Designing an antibody against a glutaredoxin

The target was a glutaredoxin from Venatoribacter cucullus, a member of a family of small thiol redox proteins. The site combined helices and loops, with hydrophobic patches bordered by charged residues. The binder was an antibody Fv, and numbering runs sequentially along each chain. Nothing was measured experimentally: all structures and binding effects were computational predictions.

Target sequence: MKYALHYYDTCPFCQRVLAVLPDLKVPVEKRNVMQNRDWAKQQAQATGRTTVPCLLITDDNGKETWLYESADIIRYLKSR

Starting heavy and light chains: VH: QVQLVQSGGGVVQPGRSLKLSCLASGYTSTFAWMNWVKQRPGRGLEWIGRIDLEDDELHYNQDFKDRFTISRDKSKNTLYLQMNSLRPEDTAVYYCARRSSADMGDWGQGTLVTVSS VL: DIQMTQSPSTLSASVGDRVTITCKASENLKAPVSWYQQKPGKAPKLLIYGNYLLQTGVPSRFSGSGSGTDFTLTISSLQPDDFATYYCGQDDGTPPTFGQGTKVEVK

The predicted pose of the binder on its target:
């Protein structure tokens, strides 16, 4: 399982997810959509949305799941 | 789908008080800010303040802080704006708006308040 | 408070035109700008946040750009549904503030 978080720094709900990342057992790649617009494009092409925060979950077979809402993202990551 | 249904407006005399309501439905998370925004007739938008639904932390525009109070009732899922010592310049449409991940992406229909003698 | 100044105040355009609206902040912004559309008697509708990110359901003919003090909203090919008033908004400083609005009307 690989995890990538789509965010930008001044988003207050992104900051809630970012705050829990250091306490997790699993690494999460940080993808700042203000620094690289290709990440927002990838998300839009896959889901029709550019809403942040958004967690990209990639399984060992390469299957991608996109999880929205900061509370749901935090709950999911803490269960890993 | 998020829906915000507003009520509580009307015509009042200067110096009186009103309490506006904003009934919220259709969301799954308390990680959101609820905002009040004023729009005078034919004018732009003016932010009044917000409440954080997680911890009830309040932030106000200083222009409104002395007369307007934001509160909510969790059991009724309702946001309130208490407006005191109303003045003619408070005549406006008042919107509630929800911010969860984007900026204010969900808006109520607006409530007209008219302050005149 | 951070003042947001839009230009033009009113814009006459025809269907199919490329429309550009600008918004200038009174100081450099660290937080991004949002853009809203409002039709008479209706609440504002969020179009763009994060300077360039489209809100769900917003057509791709809308785009945003800018940084620092200068921000733009562009409609690449104006449609009949796009005649409305547009506002920029910032939340970098307390309080959040909006531009005074730009009315896009039929030429």
């Amino acid at each position: 399982m690989k995890y990538a978080l789509h965010y930008y720094d001044t988003c207050p709900f992104c900051q809630r997810v970012l705050a829990v990342l250091p306490d997790l057992k699993v690494p999460v790649e940080k993808r700042n959509v203000m620094q690289n617009r290709d990440w927002a494009k990838q998300q839009a092409q896959a889901t029709g949305r550019t809403t942040v925060p958004c967690l990209l979950i990639t399984d060992d077979n390469g299957k991608e799941t996109w999880l929205y809402e900061s509370a749901d993202i935090i709950r999911y990551l803490k269960s890993r | 789908q998020v829906q915000l249904v507003q009520s509580g407006g009307g015509v009042v005399q200067p110096g009186r008080s009103l309490k506006l309501s904003c009934l919220a439905s259709g969301y799954t998370s308390t990680f959101a800010w609820m905002n009040w925004v004023k729009q005078r007739p034919g004018r732009g938008l003016e932010w009044i303040g917000r409440i954080d639904l997680e911890d009830d932390e309040l932030h106000y525009n200083q222009d409104f802080k002395d007369r307007f109070t934001i509160s909510r009732d969790k059991s009724k899922n309702t946001l309130y704006l208490q407006m005191n010592s109303l003045r003619p310049e408070d005549t406006a449409v008042y919107y509630c708006a929800r911010r969860s991940s984007a900026d204010m992406g969900d808006w109520g229909q607006g409530t007209l308040v008219t302050v005149s003698s | 408070d951070i003042q947001m100044t839009q230009s033009p105040s009113t814009l006459s355009a025809s269907v199919g035109d490329r429309v550009t609206i600008t918004c200038k902040a009174s100081e450099n912004l660290k937080a991004p700008v949002s853009w809203y559309q409002q039709k008479p008697g209706k609440a504002p509708k969020l179009l763009i946040y994060g300077n360039y990110l489209l809100q769900t359901g917003v057509p791709s003919r809308f785009s945003g750009s800018g940084s620092g003090t200068d921000f733009t909203l562009t409609i690449s090919s104006l449609q009949p549904d796009d005649f409305a008033t547009y506002y920029c908004g910032q939340d970098d400083g307390t309080p959040p503030t909006f531009g005074q609005g730009t009315k896009v009307e039929v030429k």

Initially, the heavy chain covered target P12, F13 and R16, while the light chain lay against target Y8, M34, R37 and T50. Each trial was compared with the baseline, the best design up to that point.

From what the model says, trial 1, heavy F31R with light G50N and Y52P, likely diminished binding greatly. No reliable pose emerged. Heavy F31 in CDR-H1 had rested on target F13, R16, S70 and A71, and light Y52 in CDR-L2 on target M34, R37 and A40. Losing both rings, and putting a positive charge near R16, may have been responsible.

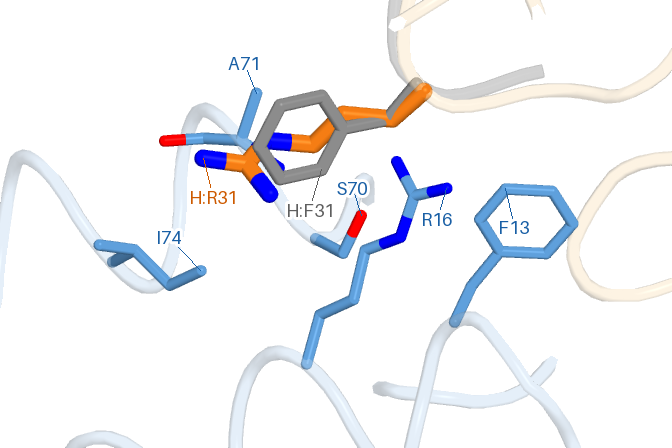
Heavy F31R overlaid on the earlier pose near target F13, R16 and A71, with the old side chain gray, the new one orange and target residues blue. Dashes in these pictures mark polar contacts in a single prediction; the text goes by what most predictions agree on, which may be fewer bonds.

In trial 2, light A31H and T56Y made predicted binding stronger, and both entered the baseline. The histidine in CDR-L1 kept alanine's contact with target T10. Light T56 had only grazed target R49, whereas tyrosine packed against it, plausibly because a flat ring suits arginine.

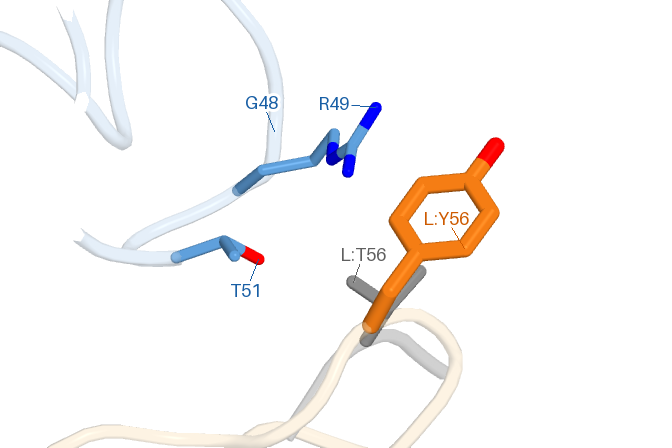
Light T56Y beside target G48, R49 and T51.

In this binder, trial 3's heavy S100K and light L54F sharply reduced predicted binding. The lysine in CDR-H3 turned a glancing contact with target E69 into a salt bridge, and phenylalanine added packing around target T50. However, the lysine also approached the positive target R49, which may have offset those gains.

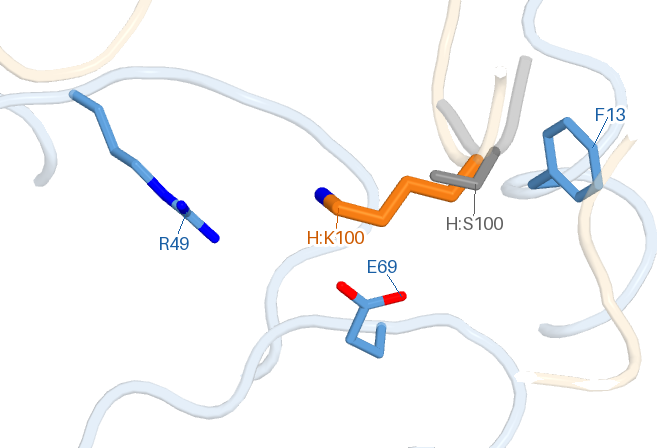
Heavy S100K with target F13, R49 and E69.

Light Y52W, trial 4, likely had little effect on binding according to the model, and was set aside. Tryptophan gave up tyrosine's hydrogen bond to the target V33 backbone, kept target R37 and A40, and added M34. Either ring seemed adequate.

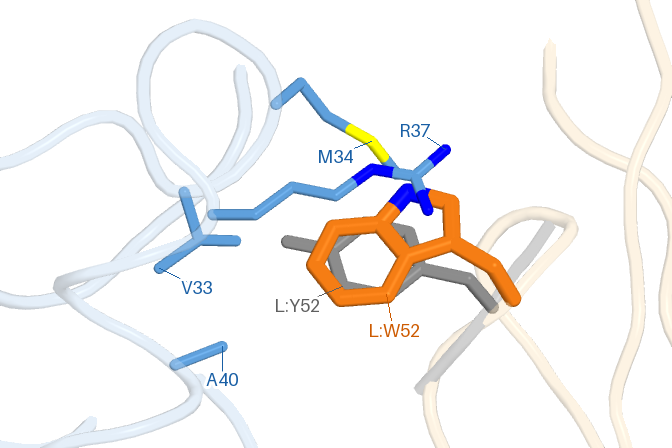
Light Y52W among target V33, M34, R37 and A40.

Trial 5, heavy S29N and light Y49S, made modelled binding stronger and became the baseline. Asparagine settled more closely on target A71. Light framework residue 49 lost its hydrogen bonds to the backbone of target T50, T51 and V52, while heavy A102 gained contact with target C11. Removing the bulky tyrosine may have let the neighboring loops fit better.

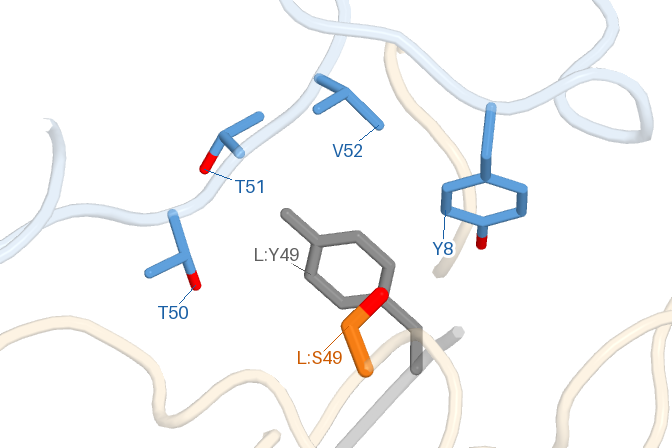
Light Y49S near target Y8, T50, T51 and V52.

Heavy E54L with light G50F and Y52W, trial 6, boosted predicted binding, and all three were kept. Leucine in CDR-H2 replaced a salt bridge to target R16 with packing, and tryptophan lay along target R37, A40 and K41. Where glycine had hardly reached the target, phenylalanine met Y8, V33, M34 and V52. Covering that hydrophobic patch was a plausible source of the gain, though it was not tested alone.

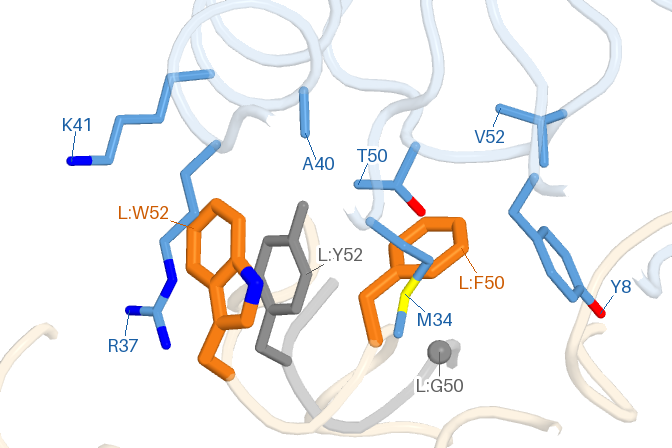
Light Y52W and G50F against target Y8, M34, R37, A40 and K41.

By the model's account, heavy R98Q and S101L in trial 7 likely diminished binding severely, leaving no dependable pose. In CDR-H3, R98 had formed a salt bridge with target E69, and S101 had hydrogen-bonded to the target V52 backbone. Glutamine lacks the charge, and leucine lacks the hydroxyl and needs more room, so either could have mattered.

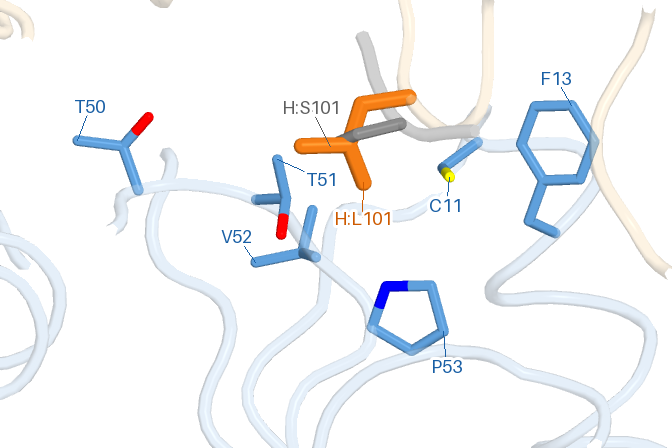
Heavy S101L overlaid on the earlier pose near target C11, T51 and V52.

Heavy A102P, alone in trial 8, made computed binding stronger and joined the baseline. Both residues packed on target Y8, but now heavy S100 reached target T51 and heavy S101 reached target Y8 and C11. Proline restricts the backbone and may have held CDR-H3 in a suitable shape, even as heavy F31 lost some packing.

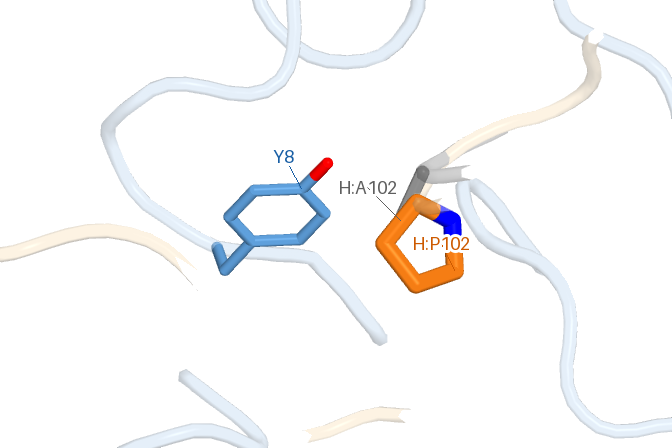
Heavy A102P next to target Y8.

In trial 9, heavy L54M and light P32W reduced predicted binding drastically, and the model could not place the antibody with confidence. The leucine had only brushed target R16, but light P32 in CDR-L1 had fitted against target Y8 and M34. Tryptophan may have been too large there.

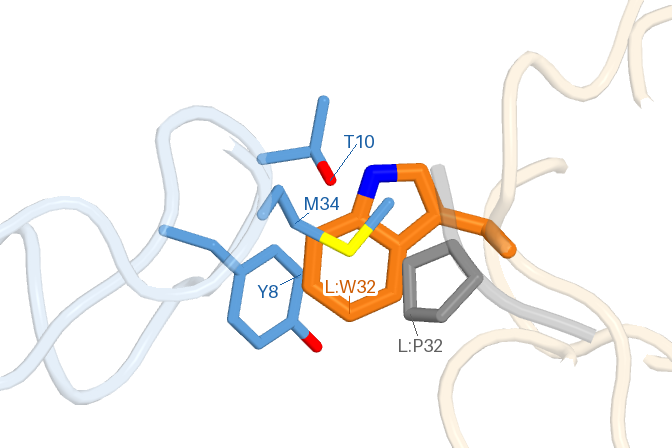
Light P32W overlaid on the earlier pose near target Y8, T10 and M34.

From what the model says, trial 10's heavy N29K and F31S likely enhanced binding, and both were carried forward. Lysine kept contact with target E69 and added a salt bridge to target D72. Phenylalanine had been touching target A71, whereas serine packed on target F13 and hydrogen-bonded to E69 and S70. The heavy T30 backbone also bonded to target R16. A small residue beside a positive one seemed to suit this acidic edge.

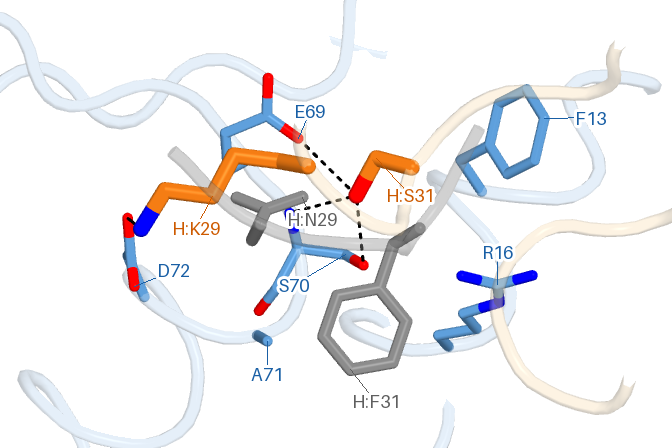
Heavy F31S and N29K with target F13, E69, S70 and D72.

Heavy Y27G and light N51L, trial 11, made predicted binding much weaker. Heavy position 27 had no lasting target contact before or after, and light position 51 merely lost a faint touch on target M34. The contacts did not explain the drop.

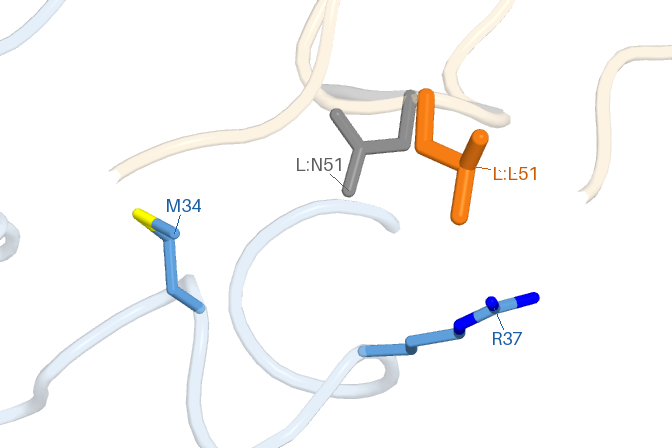
Light N51L near target M34 and R37.

In this binder, heavy A32M and R99W, trial 12, reduced modelled binding. Methionine only skimmed the target, and tryptophan added target F13 to arginine's contact with P12. Meanwhile heavy S31 lost its packing on target F13 and light H31 on target T10, so the extra bulk may have displaced other contacts.

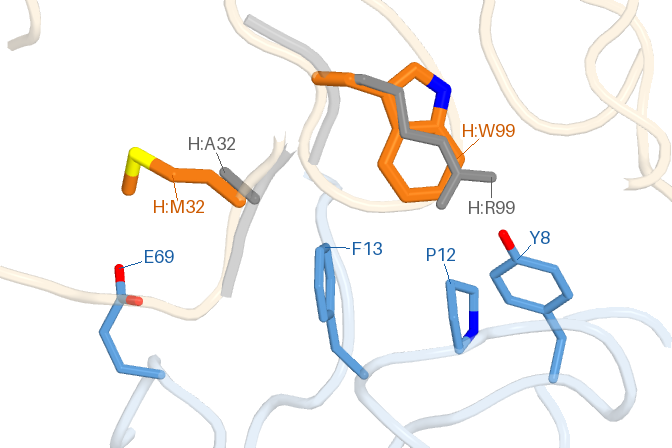
Heavy R99W and A32M around target P12, F13 and E69.

The model indicated that heavy D52W and light W52T, trial 13, likely diminished binding greatly. No convincing pose was found. The substitutions removed heavy D52's salt bridge to target R16 and the light-chain ring covering target R37, A40 and K41, possibly loosening both ends of the interface.

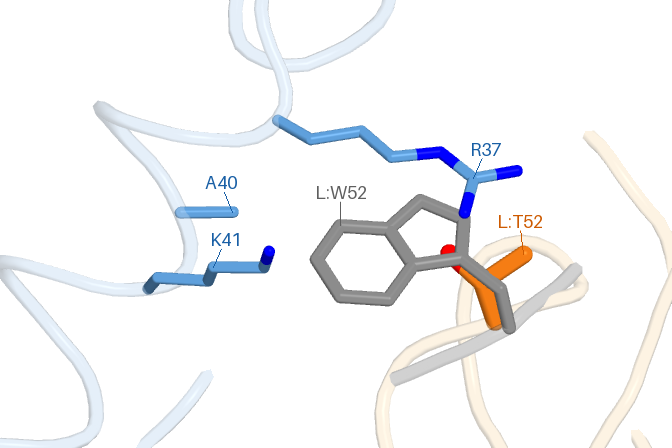
Light W52T overlaid on the earlier pose near target R37, A40 and K41.

Heavy S31M and W33V, trial 14, made computed binding far weaker. Methionine packed on target F13 and A71 without serine's hydrogen bonds, and valine kept target F13 but lost P12. Heavy K29's salt bridge to target D72 also vanished, suggesting that CDR-H1 had shifted.

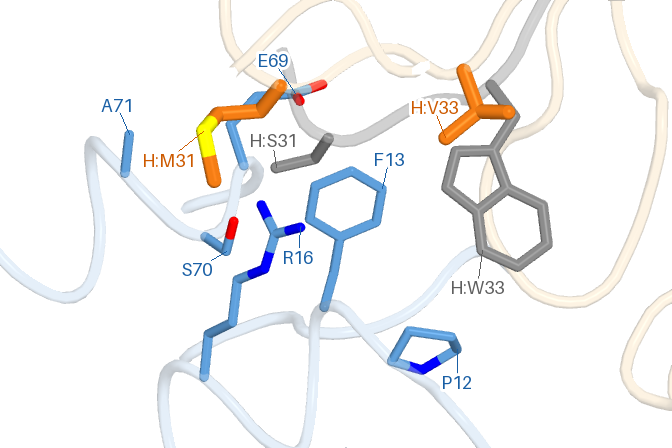
Heavy S31M and W33V with target P12, F13, E69 and A71.

Heavy R99Q, trial 15, reduced predicted binding. Arginine had packed on target P12, whereas the shorter, neutral glutamine just grazed target F13, and several CDR-H1 contacts rearranged. Since tryptophan had reached P12 in a design that also fell short, arginine's charge or flexibility may have mattered alongside its reach.

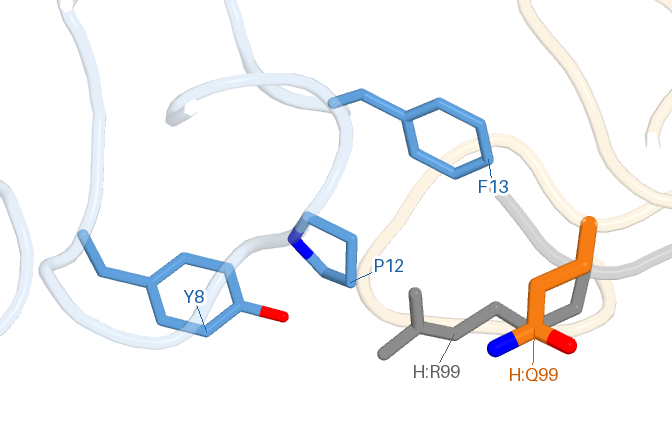
Heavy R99Q near target Y8, P12 and F13.

According to the model, light W52E and Q55T in trial 16 likely diminished binding. Glutamate formed a salt bridge with target R37 but gave up tryptophan's packing on A40 and K41, and threonine lost glutamine's hydrogen bond to target T50. One charge pair apparently could not repay those losses.

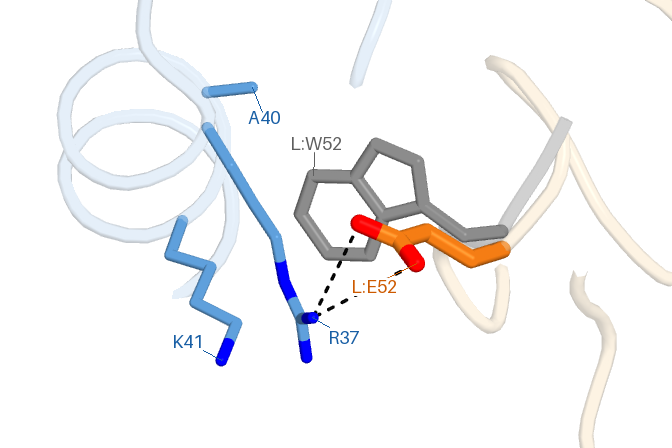
Light W52E beside target R37, A40 and K41.

Heavy S31G and light Y56F, trial 17, left predicted binding about the same, so the baseline stood. Glycine lost serine's hydrogen bonds to target E69 and S70, and either ring at light 56 only brushed target G48. Smallness at heavy 31 therefore seemed more important than those bonds.

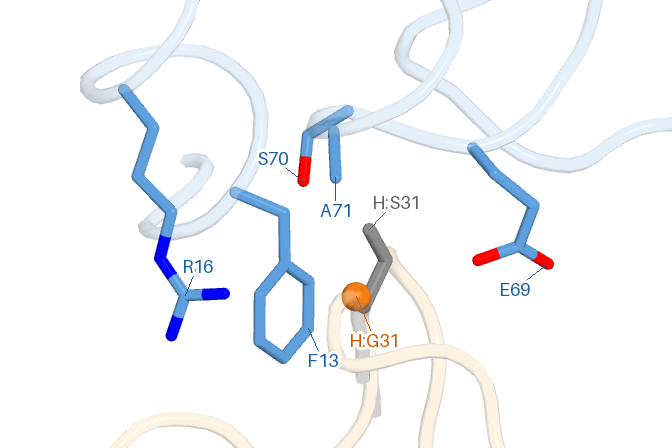
Heavy S31G near target F13, R16, E69 and S70.

In trial 18, heavy S31Y and P102L greatly reduced predicted binding. Tyrosine traded serine's hydrogen bonds for packing on target R16, S70, A71 and I74, and leucine added target C11 and V52 to proline's contact with Y8. Heavy K29 again lost its salt bridge to target D72, consistent with bulk at position 31 moving the loop.

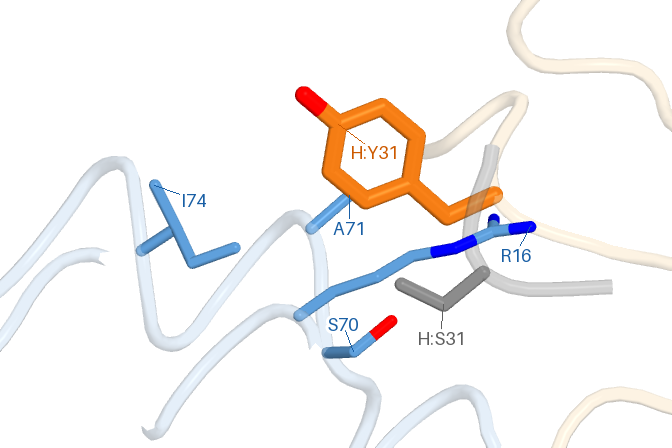
Heavy S31Y near target R16, S70, A71 and I74, with the old binder overlaid on the new pose.

The best design was the one from trial 10, with a confidently modelled interface and predicted binding far stronger than at the start. It carried heavy S29K, F31S, E54L and A102P, and light A31H, Y49S, G50F, Y52W and T56Y.

Final heavy and light chains: VH: QVQLVQSGGGVVQPGRSLKLSCLASGYTKTSAWMNWVKQRPGRGLEWIGRIDLLDDELHYNQDFKDRFTISRDKSKNTLYLQMNSLRPEDTAVYYCARRSSPDMGDWGQGTLVTVSS VL: DIQMTQSPSTLSASVGDRVTITCKASENLKHPVSWYQQKPGKAPKLLISFNWLLQYGVPSRFSGSGSGTDFTLTISSLQPDDFATYYCGQDDGTPPTFGQGTKVEVK

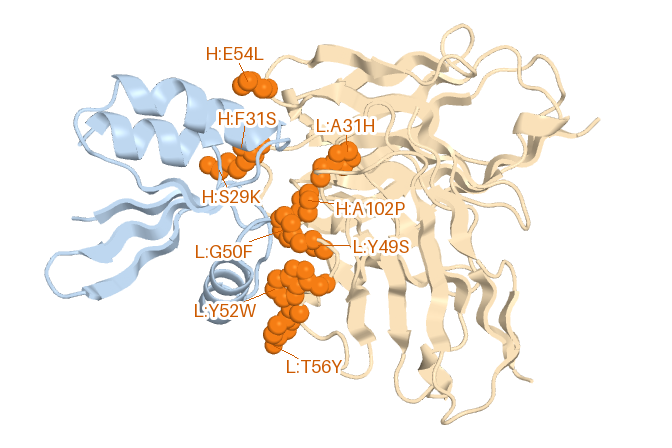
The final complex, target pale blue and binder pale orange, with side chains that differ from the start as orange spheres.

On the heavy chain, the predictions favored a positive residue at 29 facing target D72, a small one at 31 near target E69 and S70, and an acidic one at 52 facing target R16. W33 and R99 covered target P12, while a small S101 and a rigid P102 fitted against target Y8. On the light chain, they favored a compact P32 and an aromatic at 50 over target Y8 and M34, a large ring at 52 along target R37 and A40, and Q55 bonding to target T50. Most of these preferences were inferred from combined substitutions. The predictions argued against bulk at heavy 31 or 101 or light 32, lysine near target R49, and trading broad aromatic packing for a single salt bridge.